# Changing a minibinder against alpha N-terminal protein methyltransferase 1 from Dothideomycetes

Target: MSSPKRKSYELDSAESEPSKKTKLSSDEESEASEIPISNPNAAPDSRIDHKAAIAYWSGTEATVSGVLGGFPEVSRVDIQGSSNFLAKLRRSSKHHPTSKKLRRAADCGAGIGRITEGLLSQVAEVVDIVEPVESFTDAIKGKPGIGEIFNVGLEAWHPDRDGLGPYDLIWNQWCVGQLTDVQLVVYLKRMIRVLSEGGWIVVKENLSNHNLGEDVFDSEDSSVTRTDTKFRELFEKAGLKLVSTELQRGMPKGLYPVRAYALQPR

Starting binder: MFGFSNLRFTRPEIRFMIRILTALLKSGKLSPSERFFAKSAAHMLRRYLDNGGDDGDIDADSIALIVRFIEKMLS

Predicted starting complex, target first:
Amino acid sequence: MSSPKRKSYELDSAESEPSKKTKLSSDEESEASEIPISNPNAAPDSRIDHKAAIAYWSGTEATVSGVLGGFPEVSRVDIQGSSNFLAKLRRSSKHHPTSKKLRRAADCGAGIGRITEGLLSQVAEVVDIVEPVESFTDAIKGKPGIGEIFNVGLEAWHPDRDGLGPYDLIWNQWCVGQLTDVQLVVYLKRMIRVLSEGGWIVVKENLSNHNLGEDVFDSEDSSVTRTDTKFRELFEKAGLKLVSTELQRGMPKGLYPVRAYALQPR
Amino acid sequence: MFGFSNLRFTRPEIRFMIRILTALLKSGKLSPSERFFAKSAAHMLRRYLDNGGDDGDIDADSIALIVRFIEKMLS
């Protein structure tokens, strides 16, 4: 691991010709005009517009390339870290030891099923899929071990009303930033109701490293990147205790830190 | 070390990479993990520019990953 004394990265006037198709300024203006005017000084989570987020996601086409070719190094490090994290939880578990399969898990914000294929379907008999973008889930339909597929956002997923579960593991990765703080607390309370005895709710997310210790709103996709402190506060409000947490090691230097949280009802 | 003080990306080129990453994020074509990387990469590049290029957290391997990601997503 190199942590050498860093030299300035000097940027000179040499230019690459940007494509007009990039339209960074235009995209910002277009996004602002397509969503309700929000108070720019409001807390980052209150600026989320679910309709804009759904519109953003619904314009996407799933590809195998997006799973296999986009970031094999990052995906491999992430999956290995998640596997190790879960194994540690299960080694100390009376209800869900590593010696037997979990009966049912949920992959929330599943995308094209990267985590399901790389981890969850290997440790659970059935994996339900929650992913609002239908074209993403087309890639995993009908595969062995895939249970129900819910093409809804997390705020609209109500497994408690559908008689589903109980879930031994509910995995939320790189997706809860689409929920406001209030919505996340409500969602987590709902997940408690469908969690099996000794099961876990896992949240694995990038963390804000803002200089002022604040959450960061990302206008590009209408999401919030939360601080560790904010996540712990929301978990407590939801009636969850933190039973284990781990910072993901091996990520490229300079990326947002990624942290896994294992949660159970208090 | 090789590459750190000899990175060849100018500030306009770094800004261009940020514009591409944000356009990809707005496109709806990125999976959740790709969005994580794109947001993290854009954040890292913005911090680099804000620190006048003195942030020791950007190395050649990270830049190469960002370039490869952009090339892959635009192909």

Every structure and outcome here is computed, and none rests on a binding measurement.

## Step 1: Phe4Asp, Leu30Ile, Lys39Met, His43Arg

Q: How do these changes, two in loops and two in helix 2, affect the starting binder?

A: Predicted binding is reduced, and the binder cannot be placed reliably, so the starting design remains the parent sequence. Lys39 had a salt bridge to target Asp221 and a hydrogen bond to Ser223, while His43 hydrogen-bonded to target Asn209. Methionine cannot replace lysine's charge, a plausible but unisolated cause.

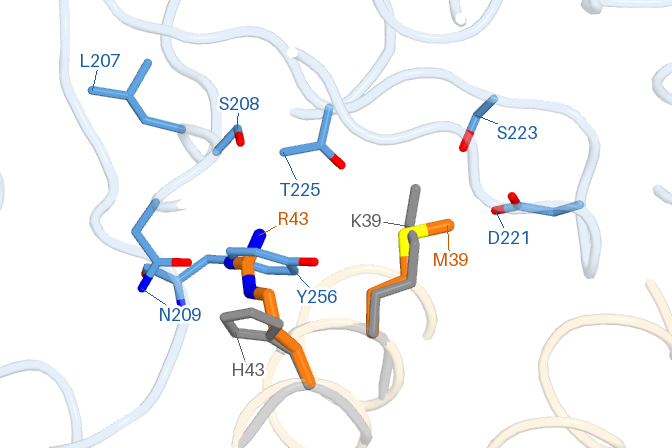
Lys39Met and His43Arg overlaid on the earlier pose near target Asn209, Asp221 and Ser223, with old side chains gray, new ones orange and target residues blue. Only one of the repeated predictions is pictured each time, with dashes for its possible hydrogen bonds; the description keeps to bonds found in a majority of the models.

## Step 2: Phe9Tyr, Leu25Ile

Q: What follows from these conservative swaps?

A: Predicted binding is essentially unchanged, and the parent sequence stays. In helix 1, Ile25 keeps leucine's contact with target Glu220 and adds Asp221, but loses a backbone hydrogen bond to target Tyr56. Loop position 9 has no consistent partner either way.

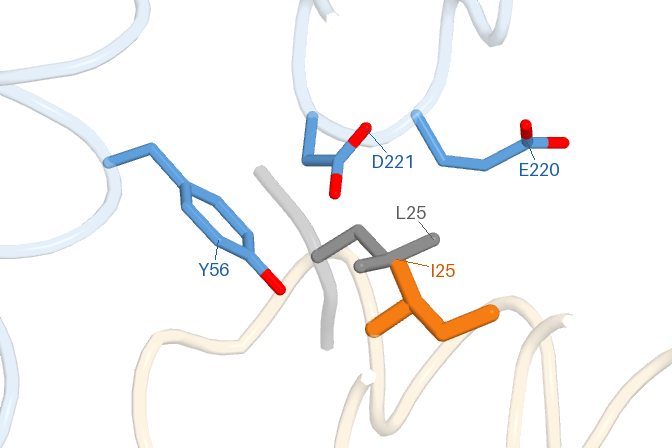
Leu25Ile with target Tyr56, Glu220 and Asp221.

## Step 3: Lys26Arg, Ser31Thr

Q: What happens with arginine in helix 1 and threonine in the following loop?

A: Predicted affinity increases, and both changes are carried forward. Arg26 lies against target Glu220, as lysine did. Ser31 only grazed target Phe136, whereas Thr31 nestles against Ile112 and Phe136. Its extra methyl group may suit this hydrophobic patch, though neither change is tested alone.

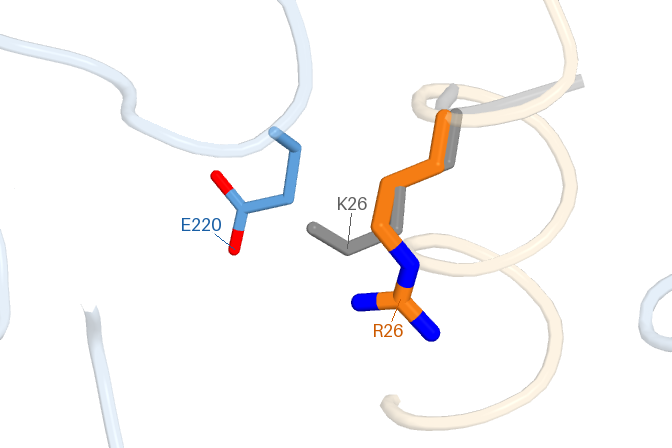
Lys26Arg near target Glu220, with the old binder overlaid on the new pose.

## Step 4: Leu7Gln, Met17Phe, Arg19Ala, Arg26Glu

Q: How does the binder respond to this set in the opening loop and helix 1?

A: The predicted effect is negative, and the set is dropped. Positions 7 and 17 stay unengaged, while Ala19 picks up target Ile48. Glu26 still touches target Glu220, so an acid now meets an acid, which may contribute to the loss.

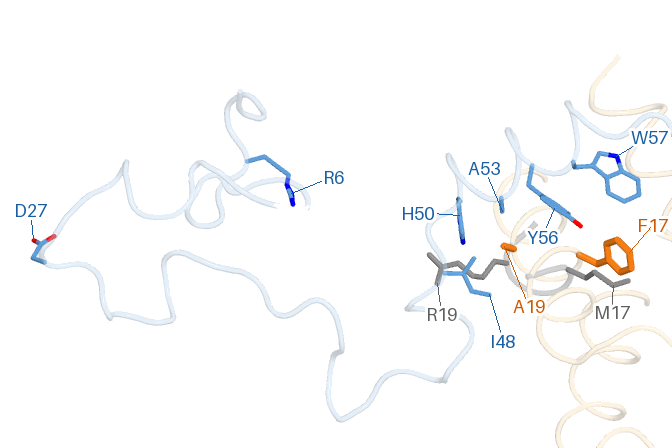
Arg19Ala and Met17Phe with target residues including Ile48, Tyr56 and Trp57.

## Step 5: Phe37Trp, Val67Phe

Q: What do larger aromatic side chains do in helices 2 and 3?

A: They bring a predicted loss and are not kept. Trp37 retains phenylalanine's contacts with target Phe71, Val74 and Leu255 and adds Pro252, while position 67 stays unengaged. However, the binder moves and its Phe36 loses target Val74, so the larger ring may be hard to accommodate.

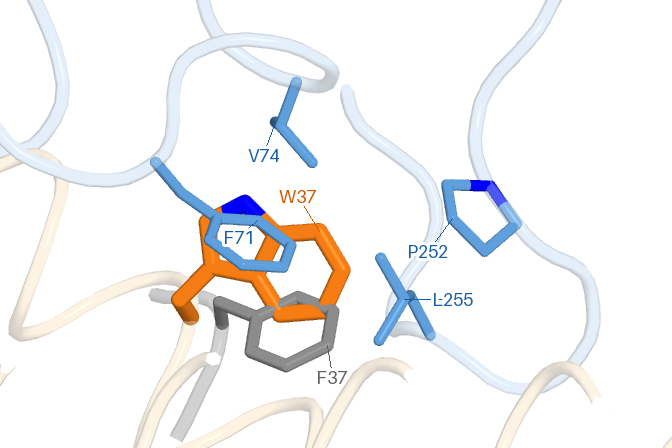
Phe37Trp with target Phe71, Val74, Pro252 and Leu255.

## Step 6: Phe37Gln, Glu71Asp

Q: What comes of a polar residue at 37 and a shorter acid in helix 3?

A: Predicted affinity decreases, so the parent sequence stands. Gln37 keeps target Phe71 but loses Val74 and Leu255, suggesting that an amide suits this nonpolar surface poorly. Binder position 71 has no lasting contact before or after.

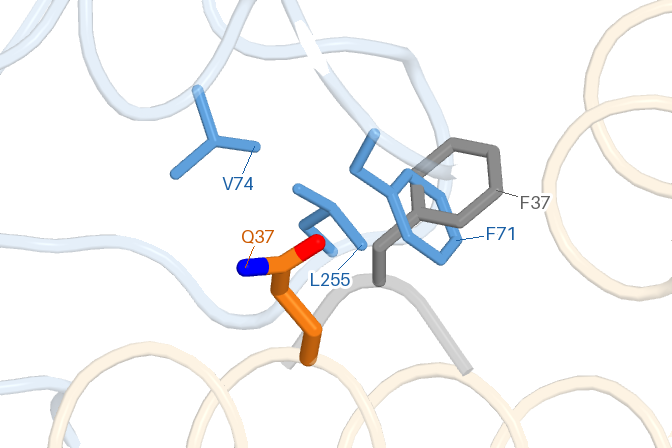
Phe37Gln with target Phe71, Val74 and Leu255.

## Step 7: Arg19Ala, Phe37Tyr

Q: How does tyrosine at 37 fare alongside alanine at 19?

A: Predicted binding is reduced, and the pair is discarded. Position 19 stays unengaged. Tyr37 holds target Leu255 but gives up Phe71 and Val74, and binder His43 loses its hydrogen bond to target Asn209. The added hydroxyl may fit the hydrophobic site badly.

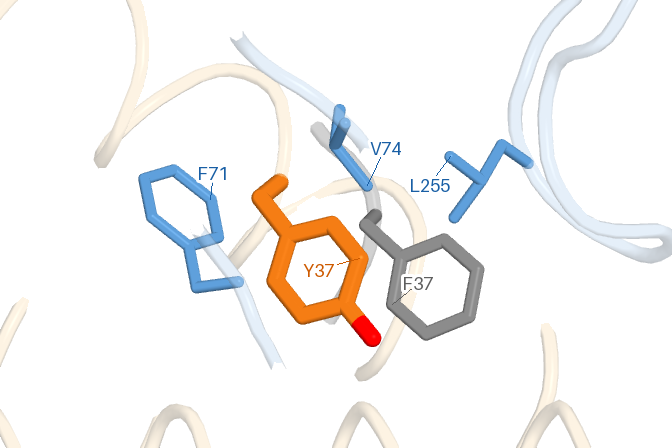
Phe37Tyr with target Phe71, Val74 and Leu255.

## Step 8: Phe2Leu, Arg11Lys

Q: What is the effect of these swaps near the binder's N-terminus?

A: The result is a predicted loss, and neither is retained. These positions make no persistent contact before or after, so their own contacts offer no explanation. Elsewhere, binder Phe36 and Phe37 slip away from target Val74.

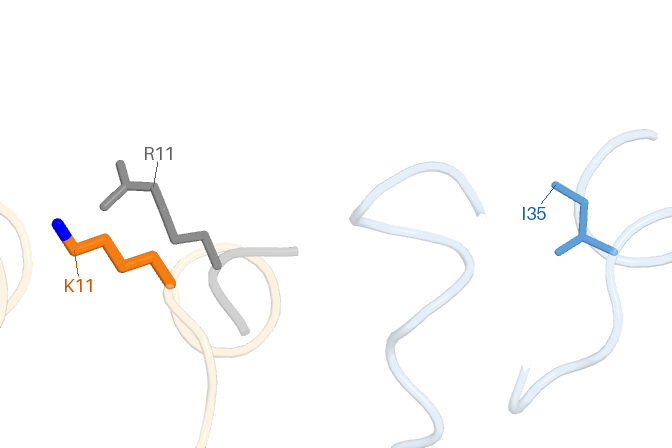
Arg11Lys with target Ile35.

## Step 9: Phe2Tyr, Leu7Lys

Q: What happens when the opening loop becomes more polar?

A: Predicted affinity stays about level, and the parent sequence is retained. Neither position engages the target consistently in either version, which fits the neutral result.

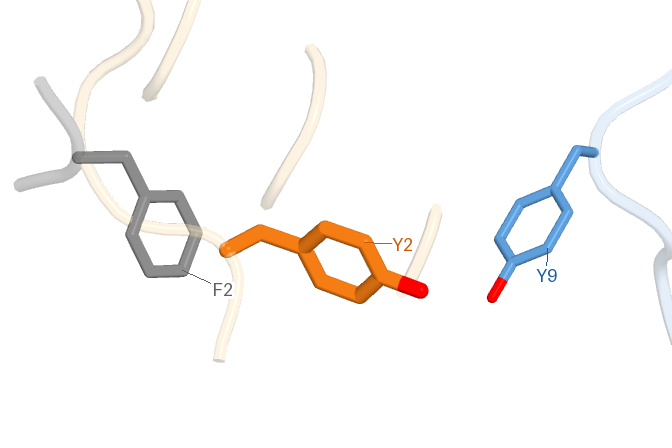
Phe2Tyr with target Tyr9, the old binder overlaid on the new pose.

## Step 10: Phe37Val, Lys39Glu

Q: What follows from a smaller side chain and a charge reversal in helix 2?

A: Predicted affinity decreases sharply, with no dependable placement of the binder, and both changes are rejected. Glu39 would face target Asp218 and Asp221, where lysine's positive charge is complementary. Valine may also be too short to cover phenylalanine's hydrophobic site.

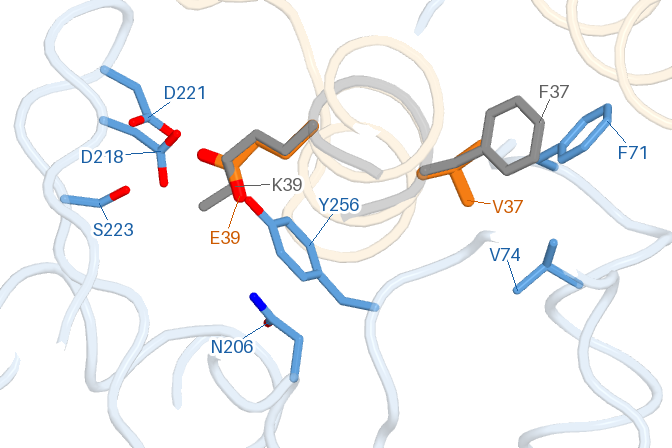
Lys39Glu and Phe37Val overlaid on the earlier pose near target Phe71, Val74, Asp218 and Asp221.

## Step 11: Phe9Trp, Ser40Asp, Arg46Lys, Leu65Arg

Q: How do these changes across the opening loop and helices 2 and 3 play out?

A: The predicted effect is strongly negative, the binding arrangement becomes uncertain, and the set is dropped. Ser40 had touched target Leu255 and hydrogen-bonded to the Tyr256 backbone. Leu65 had rested against target Phe71, Glu73 and Pro252. Charges in these partly nonpolar sites may be costly, though Lys46 could also disturb arginine's salt bridge to target Glu220.

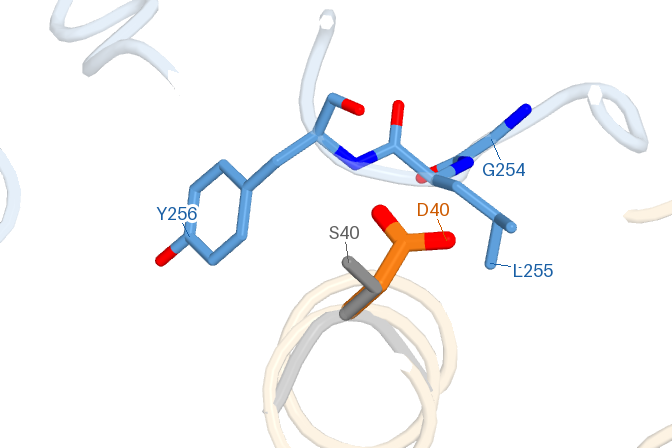
Ser40Asp overlaid on the earlier pose near target Gly254, Leu255 and Tyr256.

## Step 12: Phe9Ile, Phe37Leu

Q: What happens when aliphatic side chains replace these rings?

A: Predicted binding is improved, and this variant becomes the parent sequence. Position 9 remains unengaged. Leu37 keeps target Val74 and Leu255 while releasing Phe71, and binder His43 gains a hydrogen bond to target Tyr256. Leucine may offer enough hydrophobic reach without a ring's bulk, although Ile9 could contribute.

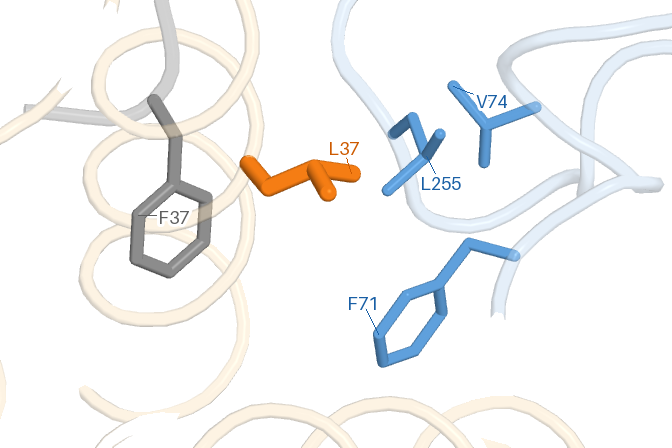
Phe37Leu with target Phe71, Val74 and Leu255.

## Step 13: Thr22Asn, Leu25Ile, Ser33Leu, Lys72Tyr

Q: What is the outcome of these changes across all three helices?

A: There is a predicted gain, and the whole set is carried forward with the binder in a different orientation. Asn22 and Ile25 remain against target Glu220, with Ile25 adding Asp221. Tyr72 gives up lysine's contact with target Phe71. Leu33 meets target Arg114 and Trp174, as serine did, and may cover them better with its larger nonpolar surface. No single change can be credited.

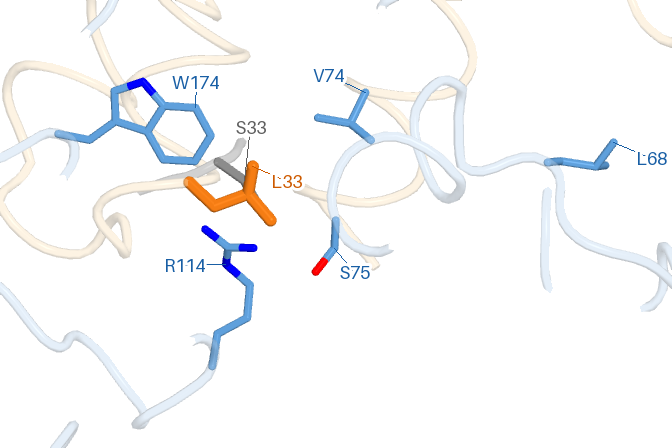
Ser33Leu with target residues including Arg114 and Trp174.

## Step 14: Arg35Glu, Phe36Met

Q: How do these neighboring changes in helix 2 affect the design?

A: Predicted binding is greatly reduced, and the parent sequence stays. Arg35 had hydrogen-bonded to the backbone of target Trp174, whereas Glu35 sits near the like-charged Asp221. Met36 keeps target Trp174 but loses phenylalanine's contacts with Asn206, Leu255 and Val258. Repulsion and a poorly filled pocket may both matter.

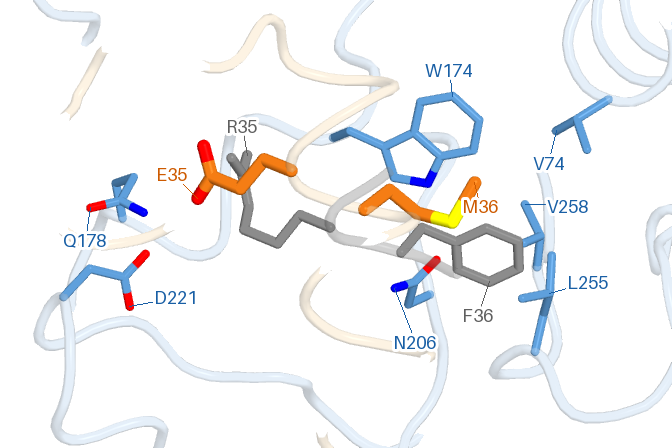
Phe36Met and Arg35Glu with target residues including Trp174, Asp221, Leu255 and Val258.

## Step 15: Phe36Met, Lys39Glu

Q: What happens when methionine at 36 is paired with glutamate at 39?

A: A large predicted loss follows, and neither change is kept. Met36 again retains only target Trp174. Glu39 forfeits lysine's salt bridges to target Asp218 and Asp221 and its hydrogen bond to Ser223, leaving a negative charge beside Asp221. The separate costs of the two changes are unknown.

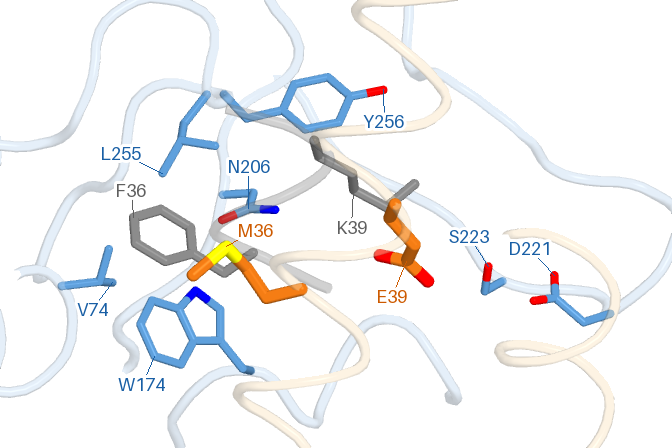
Phe36Met and Lys39Glu with target residues including Trp174, Asp221 and Ser223.

## The resulting design

The best design comes from step 13 and also carries the changes of steps 3 and 12. Its predicted binding is far better than that of the starting binder, and its interface is modelled with confidence.

Final binder: MFGFSNLRITRPEIRFMIRILNALIRSGKLTPLERFLAKSAAHMLRRYLDNGGDDGDIDADSIALIVRFIEYMLS

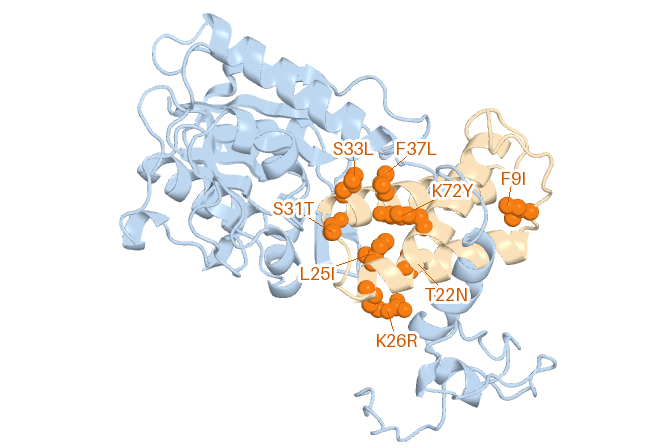
The final complex, with the target pale blue, the binder pale orange and side chains that differ from the start shown as orange spheres.

## What this target wants from a binder

The predictions favor an interface centered on binder helix 2. Its hydrophobic side uses Phe36 against target Trp174, Leu255 and Val258, a medium-sized aliphatic Leu37 against target Phe71 and Val74, and Leu33 beside target Arg114 and Trp174. Just before the helix, Thr31 covers target Ile112 and Phe136.

They also favor positive side chains near the target's acids: Lys39 for Asp218 and Asp221, Arg26 for Glu220, and Arg35, which hydrogen-bonds to the Trp174 backbone. Small, neutral Ser40 and polar His43 supply hydrogen bonds to the target's Tyr256 backbone and Asn209, respectively. In the final model, binder Leu65 and Phe69 add nonpolar contact with target Phe71, while binder Phe16, Ile20 and Ile70 meet target Trp57.

Although every change was tested in combination, the predictions argue against acids at binder positions 26, 35, 39 and 40, methionine at 36 or 39, and arginine at 65. At 37, they disfavor side chains that are bulkier than phenylalanine, polar, or as short as valine.